# Mutating a minibinder against a viral eIF4E

The target is eukaryotic translation initiation factor 4E (eIF4E) from a viral metagenome, possibly a single domain of it: MSNSNLKYNWKIWYHAEKDNWKLTGYKHIYTIQTANDFWKFYNNWDKVGGITNKHFFVMKDDITPIWEDQKNINGGCWSFKISEDQVDELWDDISIYLVCDILCPTISDEIVGISICLKKNSNCIVKIWNNNSKNNSLKLLNENILKKWGTDIIYIAHIPNIIN

The starting design is an 80-residue minibinder: MSEEEESEEEEEEEEEQALTMEVMSKLQAKKSAKSKLEVVKELMKGATPEQRRVIEVAALLFLFKGANPSERRLFRDFFQ

This is the structural model for those sequences.
Amino acid sequence: MSNSNLKYNWKIWYHAEKDNWKLTGYKHIYTIQTANDFWKFYNNWDKVGGITNKHFFVMKDDITPIWEDQKNINGGCWSFKISEDQVDELWDDISIYLVCDILCPTISDEIVGISICLKKNSNCIVKIWNNNSKNNSLKLLNENILKKWGTDIIYIAHIPNIIN
Amino acid sequence: MSEEEESEEEEEEEEEQALTMEVMSKLQAKKSAKSKLEVVKELMKGATPEQRRVIEVAALLFLFKGANPSERRLFRDFFQ
Repeated sequence: MSNSNLKYNWKIWYHAEKDNWKLTGYKHIYTIQTANDFWKFYNNWDKVGGITNKHFFVMKDDITPIWEDQKNINGGCWSFKISEDQVDELWDDISIYLVCDILCPTISDEIVGISICLKKNSNCIVKIWNNNSKNNSLKLLNENILKKWGTDIIYIAHIPNIIN
Repeated sequence: MSEEEESEEEEEEEEEQALTMEVMSKLQAKKSAKSKLEVVKELMKGATPEQRRVIEVAALLFLFKGANPSERRLFRDFFQ
């Protein structure tokens, strides 16, 4: 029995540079093509430094982790504010739902990735990225995610609507 | 891509998502690793090649979450 591919490839990017937020400041460190690839990476999560002082991105196919990218610019993020002691569980849940294509079932083709950043105040920000900020309702998230994690989530469009 | 092809593609995506969620739900309902594998065996009965891919991916992702070394060995042997 051969290992089956996921529906999409997922590239893991990492950013720790203080002052370079152009694409050259991001490192592509891993590509997930199968469920086995997924667990090979996450079983070694601590060895890559975890989320400490870093910003990790899991992006669909060749979509870059830059909000200005053509494939991202019209979207935004559902942002979870979560404590440091719960963030690994949230990240695991969201990562599995992402690669299974069930994170936002009714708009799954609009989901482009997820990201995680550890703040110094024991707060972490986990984001789900879509490419269409018109589809911004919290109800679009998988109900199991909402039941378990559904406090303190806001959607932030990359480009705020300034004109009516 | 035609409007009919787009509609059929959406239907297939909905079916794969529903099957993925069925795998997740049925695995969560079982406590032991062996009973979880019996769920996978049952889901695979009569499955098309496309359905087998979906079940395998979902099972591998959901079974290994939180699995201890003994359970991982059991699951690896099953999917060999």

The target site has a hydrophobic stretch that includes Ala35, Phe38, Trp39, Ile96, Tyr97, Val99, Cys100 and Ile102. Around it lie the N-terminal loop and polar residues such as Lys7, Asp93 and Ser108. The binder approaches mainly with its first and third helices.

All structures and outcomes here are computed, with no experiment to confirm them. Each trial mutates the baseline, the best design so far, and is compared with it.

## F64G

What happens when F64G removes a ring from the binder's third helix? The modelled interaction gets stronger. Phe64 rests against the target's Trp39, which glycine only grazes, and the binder's Arg72 now reaches the target's Asn43. Removing bulk may let the neighbouring residues settle more comfortably. F64G enters the baseline.

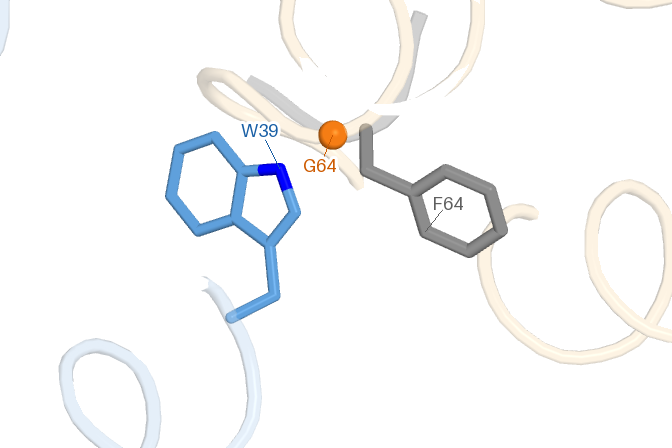
F64G beside the target's Trp39, with the old side chain gray, the new one orange and target residues blue. In every panel, a dashed line is a polar contact in that particular model; the text counts only contacts that most of the models share.

## L60I

How does L60I, an exchange of isomers in the third helix, fare? Predicted affinity is far lower. Leu60 lies against the target's Ala35 and makes a backbone hydrogen bond to Trp39, but the variant cannot be placed reliably on the target. Isoleucine branches closer to the backbone, though without a dependable structure the cause stays open. Leu60 stays.

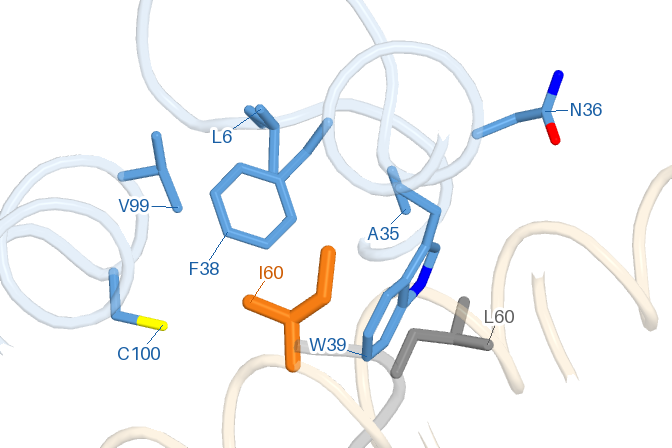
L60I among target residues including Ala35, Phe38 and Trp39.

## K65E

What follows when K65E reverses a charge in the loop after the third helix? The modelled interaction becomes much weaker, and no trustworthy arrangement emerges. Lys65 lays its chain against the target's Trp39 and Ile96 and forms a salt bridge with Asp93. Glutamate would probably repel Asp93, outweighing any relief of the like-charge encounter with the target's Lys148. Lysine is retained.

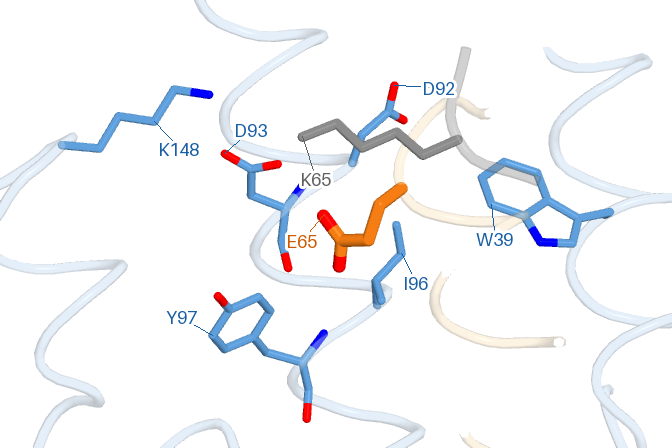
K65E laid onto the earlier design's pose, near the target's Trp39, Asp93, Ile96 and Lys148.

## E13Y

What does E13Y do in the first helix? It lowers predicted affinity. Glu13 forms a salt bridge with the target's Lys7, whereas tyrosine leans on Lys7 and hydrogen-bonds to Asp101 and Ser108. The new bonds apparently do not pay for exchanging a flexible, charged side chain for a bulky ring. The mutation is dropped.

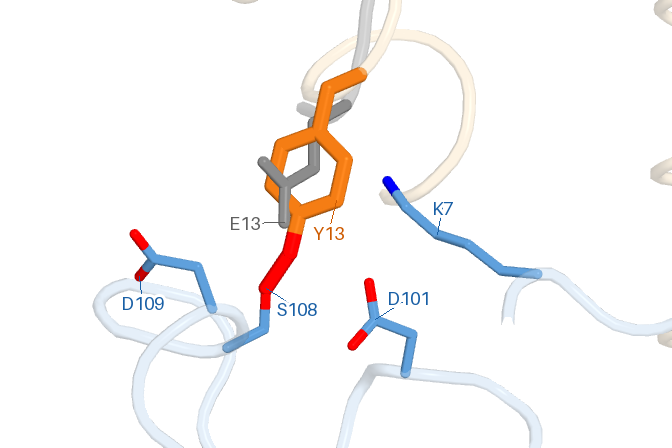
E13Y near the target's Lys7, Asp101, Ser108 and Asp109.

## S2N/E13Q/M24F

How does the binder respond to S2N/E13Q/M24F, in and just before its first helix? Predicted affinity rises. The binder's position 2 has no lasting contact either way, and Gln13 trades the salt bridge for hydrogen bonds to the target's Lys7 and Ser108.

Met24 touches only the target's Tyr97, while Phe24 spreads over Ile96, Tyr97, Cys100 and Ile102, and the binder's Phe62 gives up the first three. The ring plausibly suits this hydrophobic patch, but no single mutation can be credited. All three are carried forward.

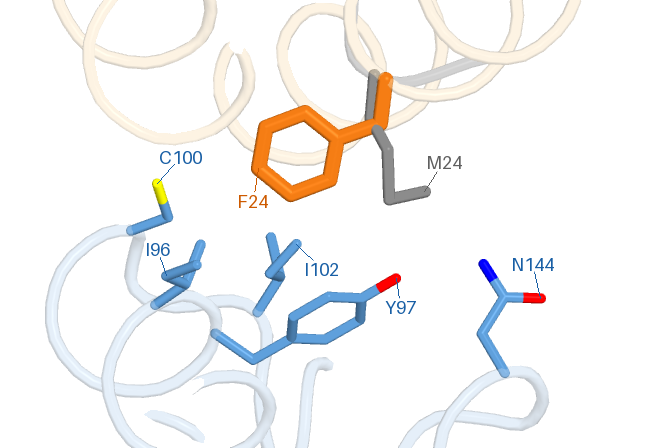
M24F with the target's Ile96, Tyr97, Cys100, Ile102 and Asn144.

## T20Y

What comes of T20Y, which enlarges a side chain in the first helix? The modelled interaction weakens sharply. Both threonine and tyrosine touch the target's Cys100 and Ile102. The binder's Arg72 gains a hydrogen bond to the target's Asn43, but its Leu61 loses Cys100, suggesting that the ring disturbs the fit nearby. Thr20 remains.

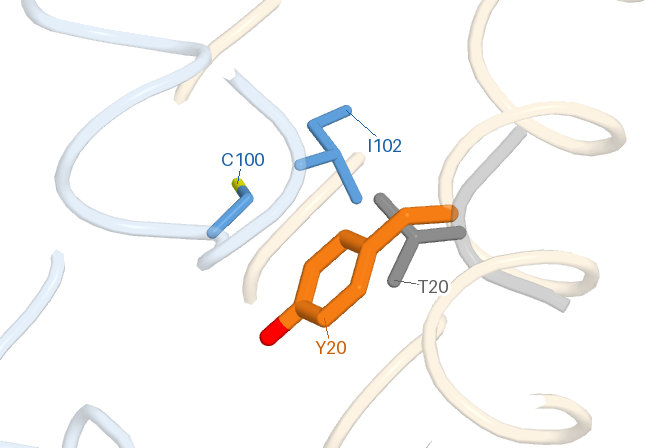
T20Y against the target's Cys100 and Ile102.

## F24L/E56Q/R72P

Where does F24L/E56Q/R72P, spread over three helices, leave the design? Predicted affinity ends up much lower. Leu24 keeps only the target's Tyr97, and the binder's Phe62 returns to the patch. Gln56 loses glutamate's hydrogen bonds to the target's Ser2 and Ser4, and the binder's Leu61 loses its backbone bond to Trp39. Pro72 gives up a marginal contact with the target's Asn43 and may distort the fourth helix. Any of these could contribute, and the set is discarded.

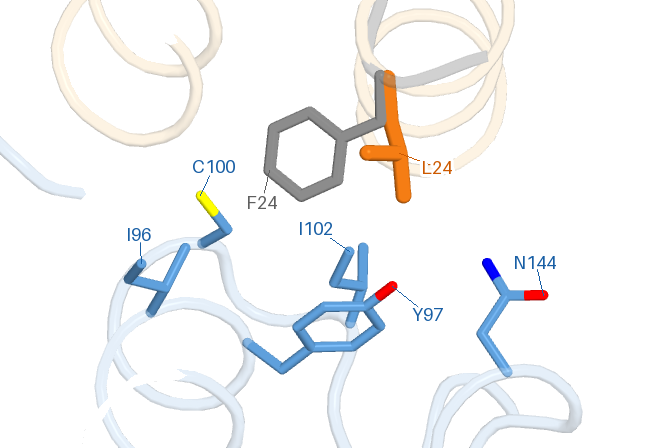
F24L facing the target's Ile96, Tyr97, Cys100 and Ile102.

## R72A/R76N

What if R72A/R76N removes two arginines from the fourth helix? Predicted affinity is essentially unchanged. Arg72 only brushes the target's Asn43, Arg76 lies against Met1, and neither replacement holds a contact. These peripheral touches seem to count for little. The baseline keeps both arginines.

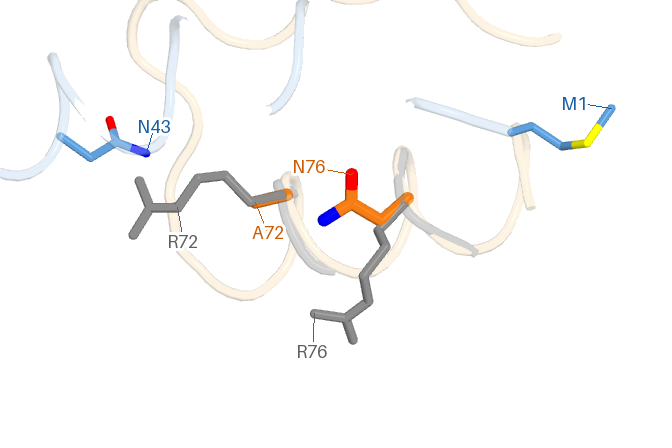
R72A/R76N with the target's Met1 and Asn43.

## G64T

How does G64T, adding a small branched side chain, affect the design? The modelled interaction is far weaker. Threonine presses on the target's Trp39, which glycine hardly touches. The binder's Leu61 gains side-chain contact with Trp39 but loses its backbone bond there, along with the target's Val99 and Cys100. A new hydrogen bond from binder Arg72 to target Asn43 does not compensate.

Since glycine outperforms both phenylalanine and threonine, this position probably needs to leave room for Trp39. Gly64 stays.

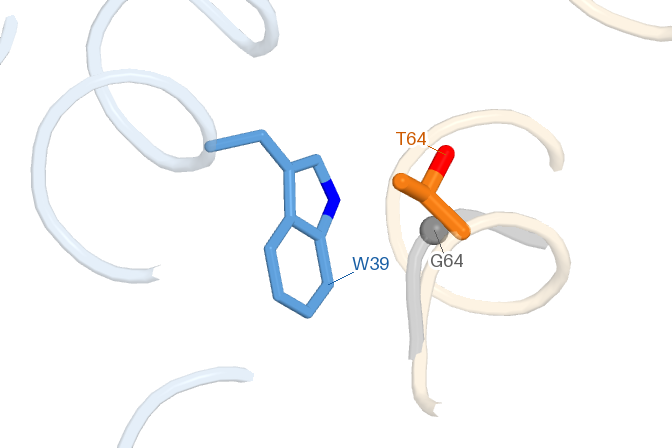
G64T beside the target's Trp39.

## M21R/L61V

What does M21R/L61V bring to the first and third helices? It brings a large fall in predicted affinity. Arg21 keeps methionine's contact with the target's Ile102 but puts a charge beside it. The shorter Val61 touches the target's Ile96 and no longer reaches Phe38, while the binder's Thr20 loses Cys100. Either the charge or the shallower packing could be responsible. Neither mutation is kept.

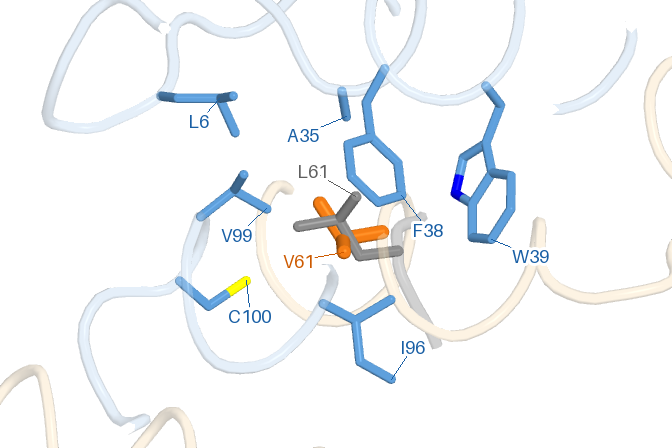
L61V among target residues including Ala35, Phe38, Ile96, Val99 and Cys100.

## Q17R/A58G

What is the effect of Q17R/A58G on the same two helices? The modelled interaction stays about as strong. Like glutamine, Arg17 hydrogen-bonds to the target's Ser108 and Pro105 backbone. It replaces a backbone bond to Asp101 with a salt bridge, but sits near the like-charged Lys7. The binder's position 58 skims the target's Cys100 either way.

Elsewhere, binder Met21 gains target Pro105, binder Lys65 pairs with target Glu89, and binder Gln13 loses Ser108. Gains and losses may cancel, and the baseline stands.

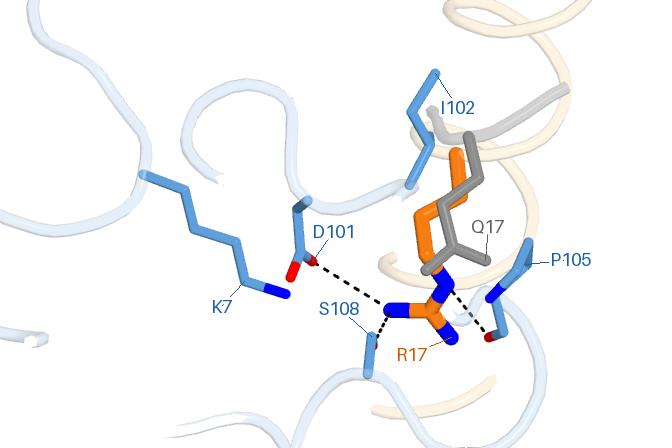
Q17R with the target's Lys7, Asp101, Ile102, Pro105 and Ser108.

## M21Y

How does M21Y, another change in the first helix, turn out? Predicted affinity drops. Tyrosine preserves the contact with the target's Ile102 and adds a hydrogen bond to Asn142, while the binder's Val57 gains the target's Leu6. These added contacts do not explain the decline. Met21 is retained.

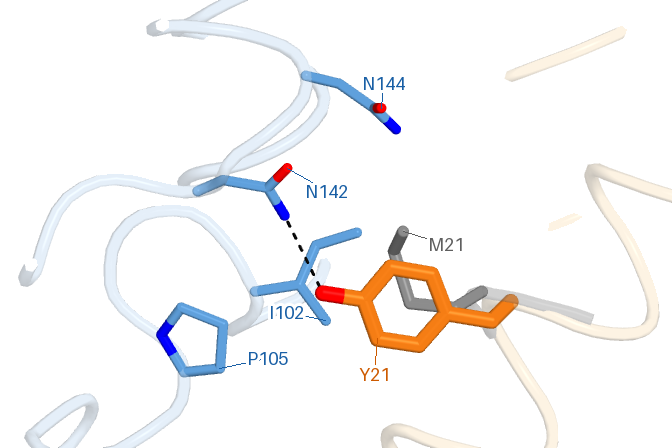
M21Y near the target's Ile102, Pro105, Asn142 and Asn144.

## M21I/L60V/L61F

What happens when M21I/L60V/L61F reshapes three hydrophobic side chains? The modelled interaction gets much weaker, with no reliable placement of the binder. In the baseline, Met21 meets the target's Ile102, Leu60 meets Ala35, and Leu61 nestles among Ala35, Phe38, Val99 and Cys100. Shape may matter here as well as hydrophobicity, but the mutations cannot be separated. All are set aside.

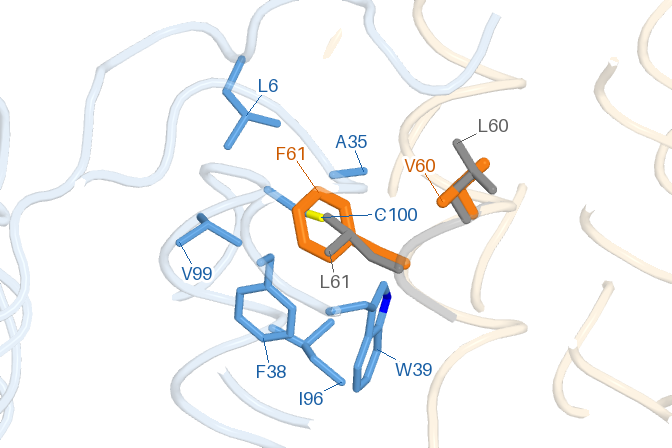
L60V/L61F with target residues including Ala35, Phe38, Trp39, Val99 and Cys100.

## Q13M/M21E/F24L

How does the first helix take Q13M/M21E/F24L? Predicted affinity falls steeply, and the binder's position becomes uncertain. Methionine cannot reproduce Gln13's hydrogen bonds to the target's Lys7 and Ser108, Glu21 would put a charge by Ile102, and leucine would probably cover less of the Tyr97 patch than Phe24. These are inferences from the baseline, which remains unchanged.

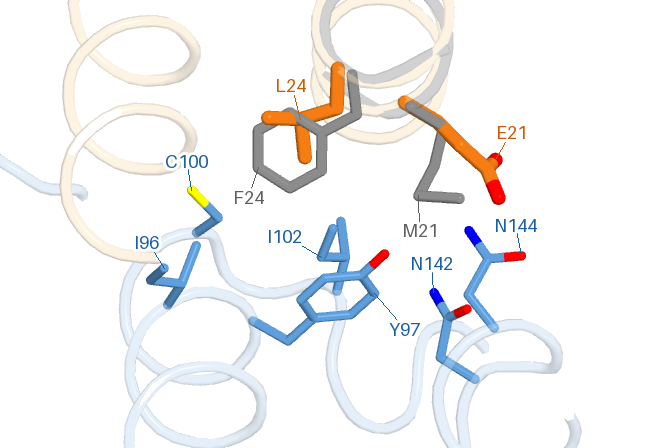
M21E/F24L laid onto the earlier design's pose, near the target's Ile96, Tyr97, Cys100 and Ile102.

## L60I/L74K

What results from L60I/L74K, in the third and fourth helices? The modelled interaction strengthens. Ile60 keeps leucine's contact with the target's Ala35 and its backbone bond to Trp39, while position 74 has no persistent target contact before or after. The binder's Arg53 and Glu56 now touch the target's Asn3, with Glu56 bonding to its backbone.

L60I alone sharply lowered predicted affinity on an earlier baseline, so its effect appears to depend on context. The difference could lie in L74K, in the intervening S2N/E13Q/M24F, or in uncertainty in the prediction. Both mutations are kept.

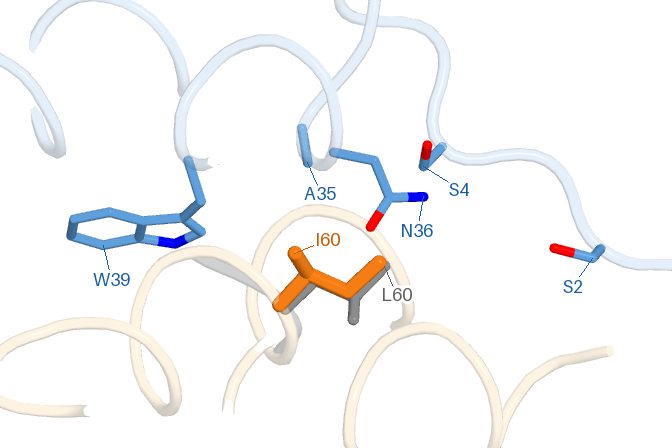
L60I with the target's Ser2, Ser4, Ala35, Asn36 and Trp39.

## The resulting design

The best design carries S2N/E13Q/M24F/L60I/F64G/L74K: MNEEEESEEEEEQEEEQALTMEVFSKLQAKKSAKSKLEVVKELMKGATPEQRRVIEVAAILFLGKGANPSERRKFRDFFQ

Its interface is confidently modelled, and its predicted affinity is far higher than the starting design's.

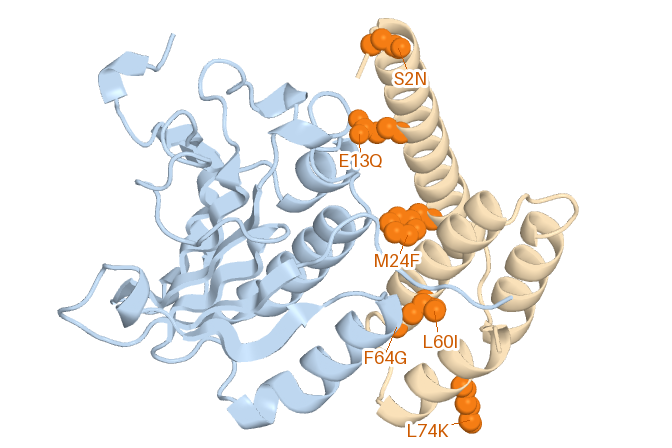
The final complex, with the target pale blue, the binder pale orange and side chains that differ from the start as orange spheres.

## What this target wants

The predictions favor a closely fitted hydrophobic centre. The binder's Leu61 sits among the target's Ala35, Phe38, Val99 and Cys100, with isoleucine or leucine at 60 depending on context. Compact Thr20, flexible Met21 and aromatic Phe24 cover the target's surface from Ile96 to Ile102, although Phe24 is never tested alone. Glycine at binder position 64 appears to leave the target's Trp39 the room it needs.

At the rim, they favor the binder's positive Lys65 opposite the target's Asp93. The best design also uses hydrogen-bonding side chains at 13 and 17 near the target's Ser108, and Arg53 and Glu56 along the target's N-terminal loop. The binder's arginines at 72 and 76 seem dispensable.

They argue against tyrosine at binder positions 13, 20 or 21, threonine or phenylalanine at 64, and a negative charge at 65. Charges at 21 and size changes at 61 are also suspect, though tried only alongside other mutations.